Nanobody variants against a Pasteurellaceae outer membrane beta-barrel protein

The surface this nanobody covers is mostly beta strand, with a few adjoining loop residues, and it mixes hydrophobic patches with acidic and basic side chains. It belongs to an outer membrane protein beta-barrel domain-containing protein from Pasteurellaceae.

Target: MKKLAFATLLGFASTAAFAAPVGQTFTGFGVGLDLTSTKYEHVKRATGVGVVVDYGIDYGNHLVGLVEGKVKLNKSKLLDRNDGAGSYAKVDEKWRANVSYLQGYRVLPDLLPYVKVGYSLTKFSGKDGETTNSGSIQRSVSETKGGFNYGFGAKYAVSSNFEVGAEYLRGRIKFDGESLNSNTFGANATYRF

Starting nanobody: EVQLVESGGGVVQPGGSLRLSCAASGFTVSNYAMYWYRQAAGIERELIASIYKNGSTAYVDSVKGRFTISRDNSENTMYLQMNSLRAEDTGLYYCAKAYSSSFILVVIRNLGYMVWGQGTLVTVSS

Predicted structure:
Amino acid sequence: MKKLAFATLLGFASTAAFAAPVGQTFTGFGVGLDLTSTKYEHVKRATGVGVVVDYGIDYGNHLVGLVEGKVKLNKSKLLDRNDGAGSYAKVDEKWRANVSYLQGYRVLPDLLPYVKVGYSLTKFSGKDGETTNSGSIQRSVSETKGGFNYGFGAKYAVSSNFEVGAEYLRGRIKFDGESLNSNTFGANATYRF
Amino acid sequence: EVQLVESGGGVVQPGGSLRLSCAASGFTVSNYAMYWYRQAAGIERELIASIYKNGSTAYVDSVKGRFTISRDNSENTMYLQMNSLRAEDTGLYYCAKAYSSSFILVVIRNLGYMVWGQGTLVTVSS
């Protein structure tokens, strides 16, 4: 069992080191834009816009691995509750950064389905407040939380230097002994050097 | 088992002071947002002071500068120091504990559930 697991790992490593130039799509440095739709439990679906950077390595035998970094730059409103009687609550996602690994298989020269795993840091900003006969009280807190993401997607090379992609990710952000699950649909456009 | 027991209420003259205590068991007060609420006759409970995990505090306008919320982790107790008391401060004072140690999570899940004590009565009268 251990020898078989090592052989599998070595197989990936050996194809990465000496991969023949089987295809050039999806390999090398890429920079792109990312558009996401994320649904966390209990809150509104949020749209994200960000920048993606990746690096692809052709392992041969149609295998491509990519290391990916993303930063979501826009603020997304996750929750905006107002009871009309002076109580309110707001939660925003200020930003999110992700580092991920994509393991793809080139089913066609221009089509790369993949599975993905990654880790995220998300900054949340929360406010709530009340206004009563005694006056008003307002609270504001920001928290940065880590989470794990996994899923699948596909990249399509429109040309030798331009790709589009779509993906579905499941995420879990940890909050001190509890977790917040999420689903993300993403689309991206990447310029490949 | 989570429990909160308030104490320190009583009758006091206008301009006087009282210190309320909220003794906690079953959890560590410094790990959660903790709150003081008061209820005057014929009015719903209202939030008057809060203290958060990071030690920051918030107060309703009418008590700012007069009331101070604090905690003592060695005694696992939260306090409300009430100075310059006014007749309008009369009411039943409750302490409460947030459901989760994360403010963001509490707000997201709309956790209306809090652990409450039975309250301690404060009467400000001449």

Every structure and every effect on binding here comes from computation, not experiment. Numbering is sequential along each chain, with no antibody scheme. The nanobody's framework lies against target residues Thr132 to Ile137, while its CDR3 spreads across the strands. Each candidate makes replacements in the incumbent, the best nanobody so far, and they carry forward only if it takes over.

1. If p.Ser101Tyr + p.Ser102Ala + p.Arg109Asp is engineered into this binder, the target is predicted to find it a far looser partner. In the incumbent, the two serines hydrogen-bond to target Asp176 and Glu143, and Arg109 forms salt bridges with target Glu41 and Glu178. An aspartate would probably repel those glutamates, but the candidate cannot be placed reliably and all three replacements may contribute.

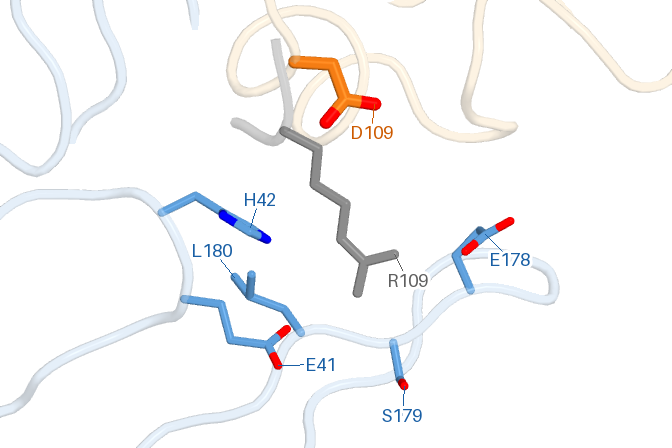
The p.Arg109Asp site, with the old side chain gray, the new one orange, and target residues including Glu41 and Glu178 blue. The close-ups each come from a single predicted structure, whose polar contacts are dashed; some don't hold up in repeat predictions, and the text doesn't count them.

2. Applied to the incumbent, p.Tyr52Ser + p.Val107Leu strongly favors predicted binding. Binder Leu107 keeps valine's contacts with target Arg81 and Val91 and also reaches Gly126 and Asp128. In CDR2, Ser52 gives up tyrosine's hold on target Arg139, so the longer hydrophobic side chain at 107 is the likelier source of the gain. Both replacements carry forward.

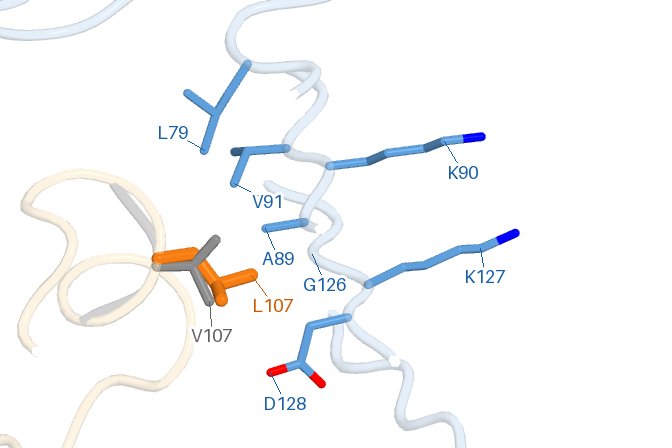
p.Val107Leu beside target Val91, Gly126 and Asp128.

3. Within the binder, p.Ser52Tyr + p.Gly112Thr decreases modelled affinity. Binder Tyr52 regains its hydrogen bond to target Arg139, but binder Tyr35 stops leaning on that arginine. CDR3 position 112 makes no lasting target contact with either side chain, so any effect there is probably indirect.

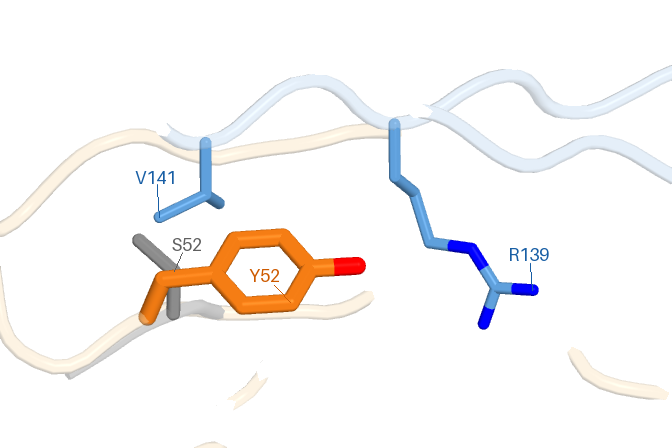
p.Ser52Tyr with target Arg139 and Val141.

4. For binding, p.Ile104Trp + p.Ile108Trp is predicted to be very harmful. In the incumbent's CDR3, Ile104 nestles against target Phe124 and Phe175, and Ile108 against target Val43, Val91 and Leu180. Two indole rings may be too much bulk, though there is no dependable model of this complex to check.

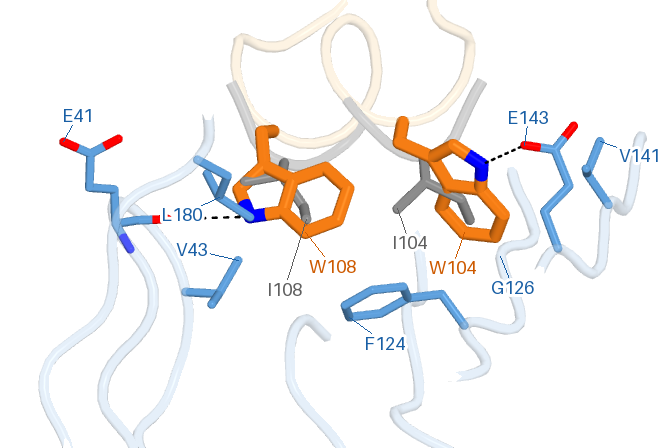
p.Ile104Trp + p.Ile108Trp near target Val43, Phe124 and Leu180.

5. With p.Tyr59Ile + p.Ile108Trp built in, the binder is expected to be an essentially unchanged partner. CDR2 position 59 only grazes the target either way. Binder Trp108 keeps isoleucine's neighbors and adds others, including target Tyr40, Leu78 and Phe124, but binder Lys53 loses its salt bridge to target Asp176. Gains and losses may cancel, and the incumbent stays.

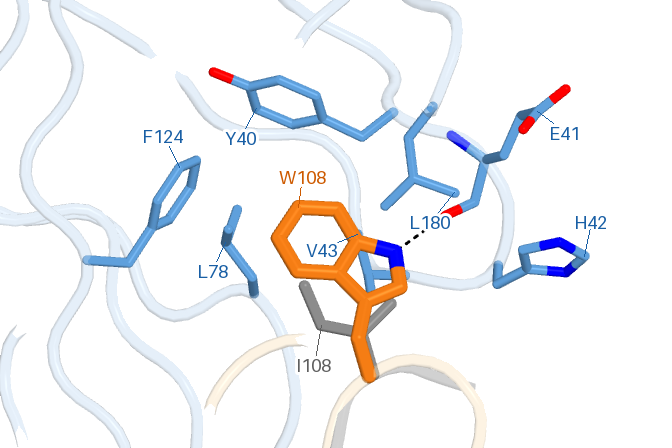
p.Ile108Trp among target Tyr40, Val43, Leu78 and Phe124.

6. Introducing p.Tyr99Arg + p.Leu105Trp + p.Leu107Tyr into the incumbent disfavors computed binding. Both new CDR3 rings add contacts, including a hydrogen bond from Tyr107 to target Asp128, while binder Arg99 finds no steady partner. Binder Lys53, Ser102 and Phe103 each lose a contact, suggesting that the added bulk unsettles the surrounding fit.

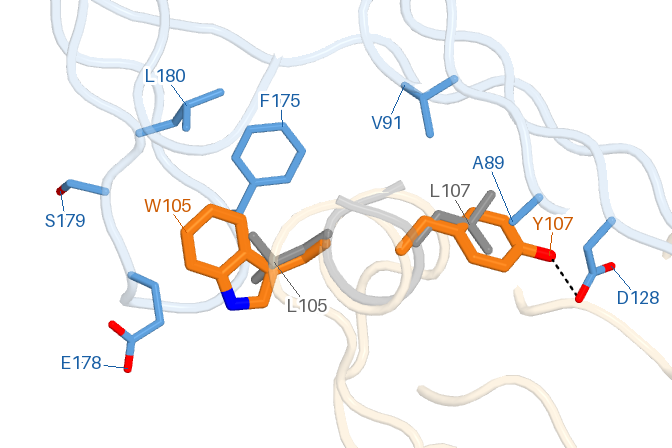
p.Leu105Trp + p.Leu107Tyr with target Val91, Asp128 and Phe175.

7. The p.Ser101His + p.Leu107His change lowers the binder's predicted affinity. Its His101 rests against target Asp176 without serine's hydrogen bond. Its His107 hydrogen-bonds to target Asp128 but lets go of Val91 and Gly126, apparently a poor trade for leucine's hydrophobic packing.

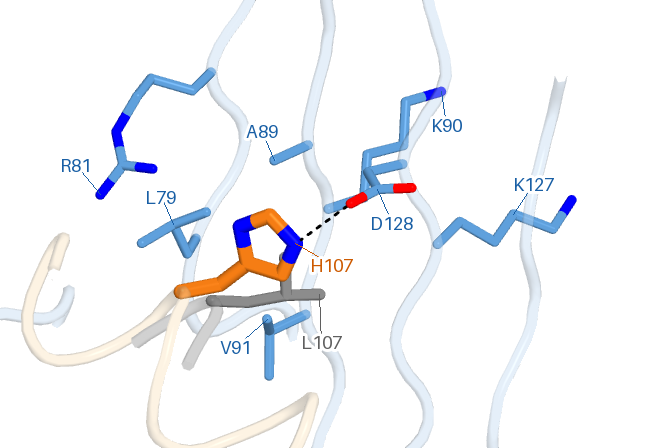
p.Leu107His near target Ala89, Val91 and Asp128.

8. For modelled binding, p.Lys53Tyr + p.Ile108Tyr is very damaging. In CDR2, Tyr53 lies against target Val141 and Glu143, but lysine's salt bridge to Asp176 is gone. Binder Tyr108 loses target Val91 and brings a hydroxyl to a hydrophobic patch. Either replacement could account for the drop.

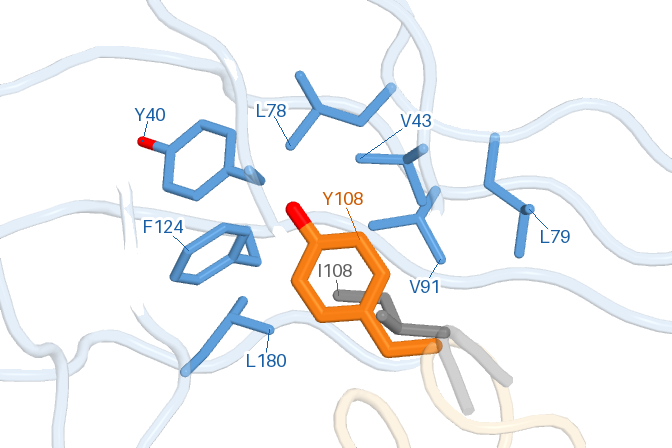
p.Ile108Tyr with target Val43, Val91 and Leu180.

9. If the binder takes p.Ala33Leu + p.Ser52Tyr + p.Gly112Thr, the target is predicted to find it a tighter partner. This is candidate 3 plus Leu33, so that CDR1 replacement makes the difference in this background. Leu33 settles against target Arg139, while binder Tyr52 now hydrogen-bonds to target Glu143, perhaps redirected by the leucine. All three replacements carry forward.

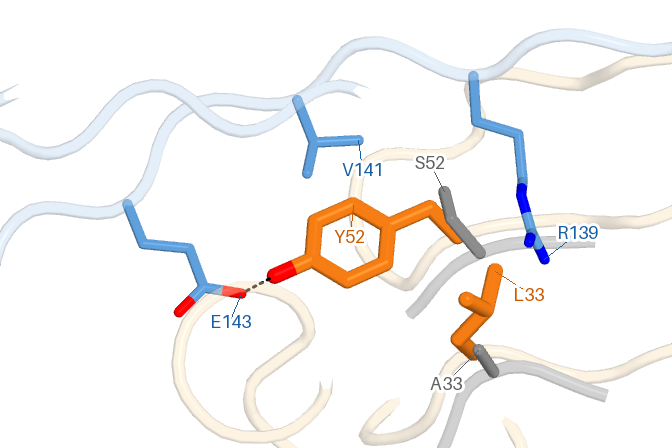
p.Ala33Leu + p.Ser52Tyr beside target Arg139, Val141 and Glu143.

10. Applied to this incumbent, p.Phe103Tyr + p.Ile104Ser disfavors predicted binding. Both CDR3 residues gain hydrogen bonds, Tyr103 to target Asp128 and Arg139, and Ser104 to target Glu143. However, serine loses isoleucine's contact with target Ser125 and Phe175, and the polar gains probably fail to repay that packing.

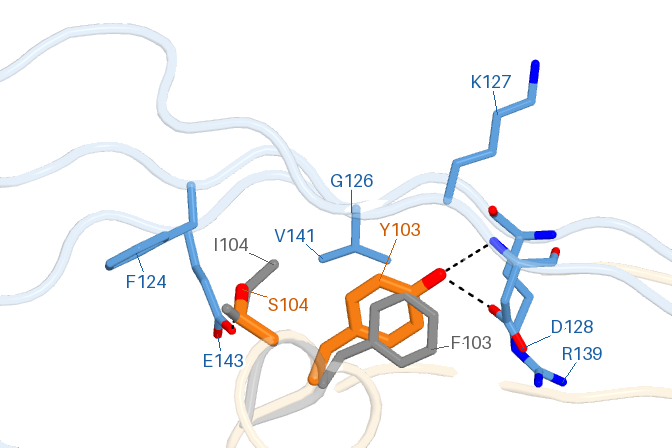
p.Phe103Tyr + p.Ile104Ser with target Phe124, Asp128, Arg139 and Glu143.

11. Within the binder, p.Phe103Gln + p.Leu105Gln decreases computed affinity. Its Phe103 covers target Gly126, Lys127, Asp128 and Val141, of which glutamine keeps only Val141. Its Gln105 retains target Phe175 but loses Glu178. Flexible polar side chains seem to cover these strands less well.

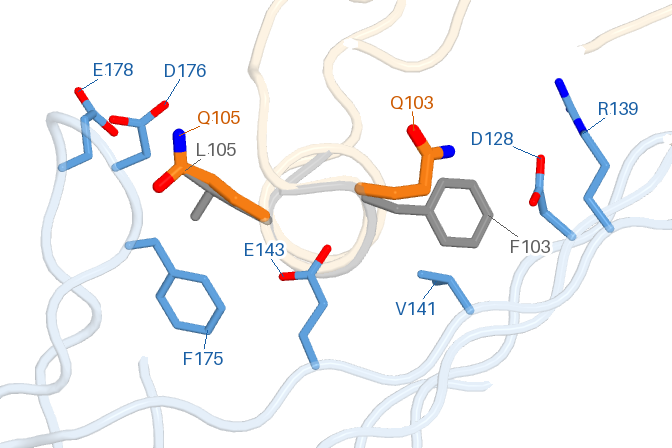
p.Phe103Gln + p.Leu105Gln near target Val141, Phe175 and Glu178.

12. For binding, p.Tyr52Phe + p.Ile108Tyr is expected to be very harmful. Lacking a hydroxyl, binder Phe52 loses the bond to target Glu143 and meets Arg139, which binder Leu33 no longer touches. Binder Tyr108 again misses target Val91, and its presence in two large losses makes it the main suspect.

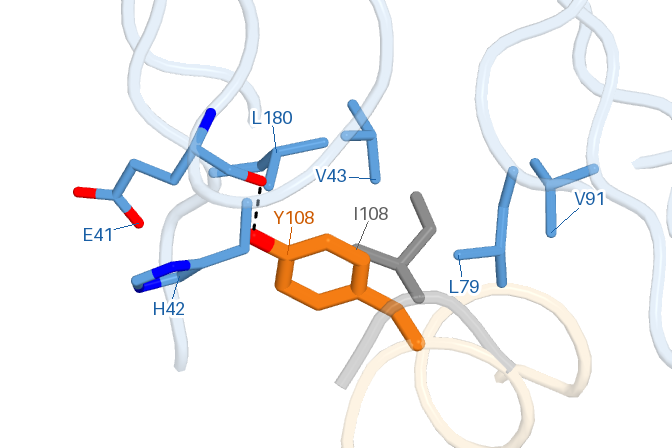
p.Ile108Tyr beside target His42, Val43, Val91 and Leu180.

13. Engineering in p.Ser50His + p.Ala58Val gives the target a much looser predicted partner. In CDR2, His50 presses on target Arg139, which serine only brushes, and Val58 stays on target Ile137. Binder Leu33 loses its contact with that arginine and binder Tyr52 its hydrogen bond, so crowding is a plausible cause.

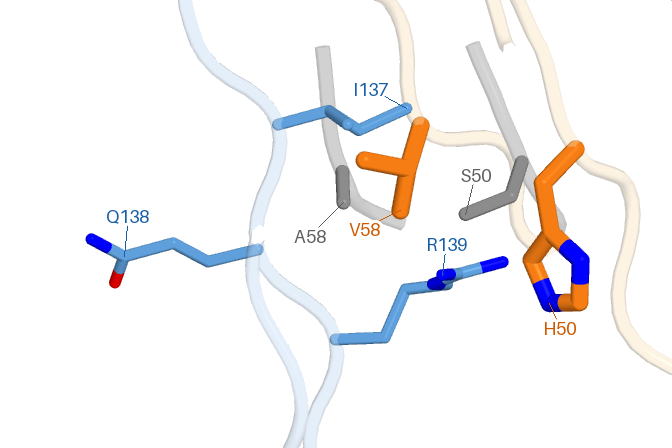
p.Ser50His + p.Ala58Val with target Ile137, Gln138 and Arg139.

14. In the incumbent, p.Tyr52Phe + p.Arg109Lys works against modelled binding. Binder Lys109 keeps the salt bridge to target Glu178 but loses Glu41 and the Ser179 backbone, presumably because one amine cannot span what arginine's broad guanidinium does. Binder Phe52 again forfeits target Glu143, so the cost may be shared.

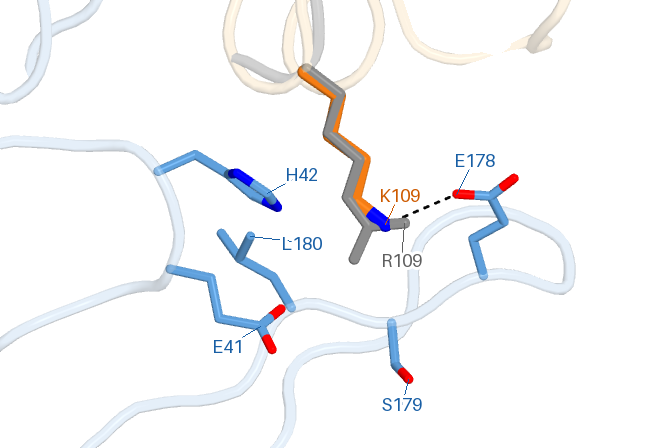
p.Arg109Lys near target Glu41, Glu178 and Ser179.

15. The p.Ser50Thr + p.Leu105Ile + p.Leu107Ala change sharply reduces predicted affinity. Binder Thr50 gains a hydrogen bond to target Arg139 and binder Ile105 reaches target Leu180, but Ala107 retains only its backbone bond to target Arg81. Stripping that side chain probably matters most, although binder Leu33 and Tyr52 also lose contacts.

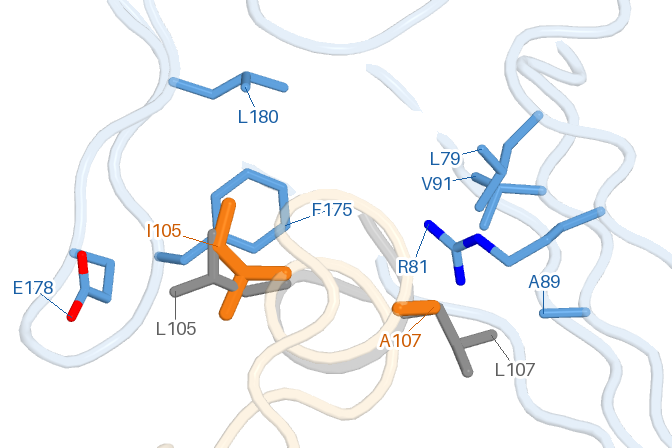
p.Leu105Ile + p.Leu107Ala with target Arg81, Val91, Phe175 and Leu180.

16. For computed binding, p.Tyr52Ile + p.Val106Ile is roughly inconsequential, and the incumbent stays. Binder Ile52 keeps target Val141 but not Glu143, and CDR3 position 106 has no steady target contact before or after. Binder Leu33 also leaves target Arg139, so neither lost contact looks indispensable.

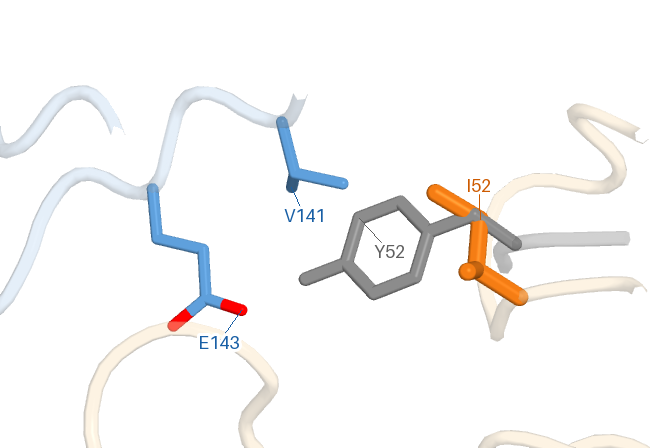
p.Tyr52Ile beside target Val141 and Glu143.

17. If p.Ser101Lys + p.Val106Ile goes into the binder, the target is expected to find it a tighter partner. Binder Lys101 lies against target Asp176 without a salt bridge of its own, and Ile106 still has no steady partner. Binder Lys53 regains its bridge to target Asp176, and binder Ser100 and Leu105 pick up target Glu178 and Leu180, although two backbone bonds to target Glu143 go. Positive charge plausibly suits this acidic patch, but neither replacement is tested alone. Both are kept.

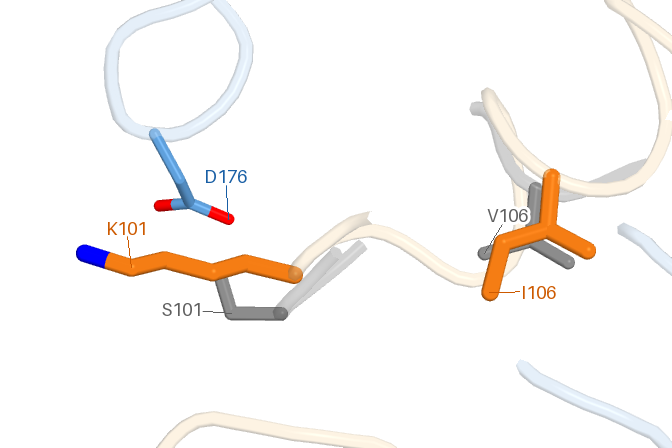
p.Ser101Lys + p.Val106Ile with target Asp176.

Candidate 17 is the best overall and is predicted to bind far better than the start, from which it differs by p.Ala33Leu + p.Ser101Lys + p.Val106Ile + p.Val107Leu + p.Gly112Thr.

Final nanobody: EVQLVESGGGVVQPGGSLRLSCAASGFTVSNYLMYWYRQAAGIERELIASIYKNGSTAYVDSVKGRFTISRDNSENTMYLQMNSLRAEDTGLYYCAKAYSKSFILILIRNLTYMVWGQGTLVTVSS

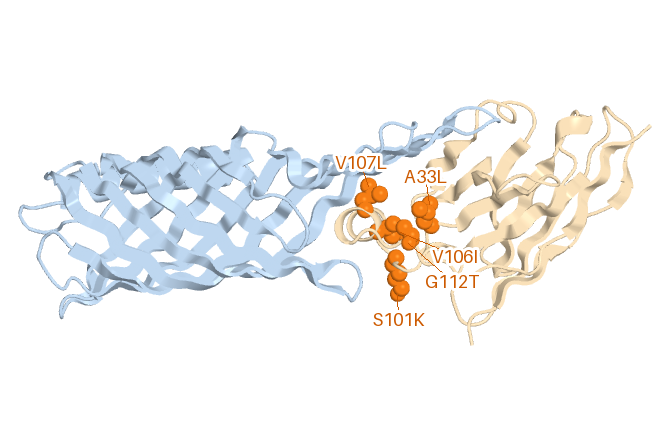
The final complex, target pale blue and binder pale orange, with side chains that differ from the start as orange spheres.

So what does this target want? The predictions favor a hydrophobic CDR3 center: Phe103, Ile104, Leu105, Leu107 and Ile108, covering the surface around target Val91, Phe124, Gly126 and Phe175. They favor positive charge on either side, with binder Lys101 and Lys53 near target Asp176, and binder Arg109 bridging target Glu41 and Glu178. Binder Leu33 helps alongside Tyr52, although its own target contact does not persist in the final model, and isoleucine appears acceptable at 52. Framework Arg38, Glu46 and Val60 to Ser62, never varied here, hold target Thr132 to Ile137 through hydrogen bonds and packing.

Since the replacements come in groups, the warnings are inferences. In the binder, the predictions disfavor polar side chains at 103 to 105, alanine or aromatic rings at 107, aspartate or lysine at 109, and extra bulk at 50. They also disfavor tyrosine at 108, where size alone is unlikely to be the problem because tryptophan appears tolerated. Above all, they discourage trading CDR3's hydrophobic packing for extra hydrogen bonds.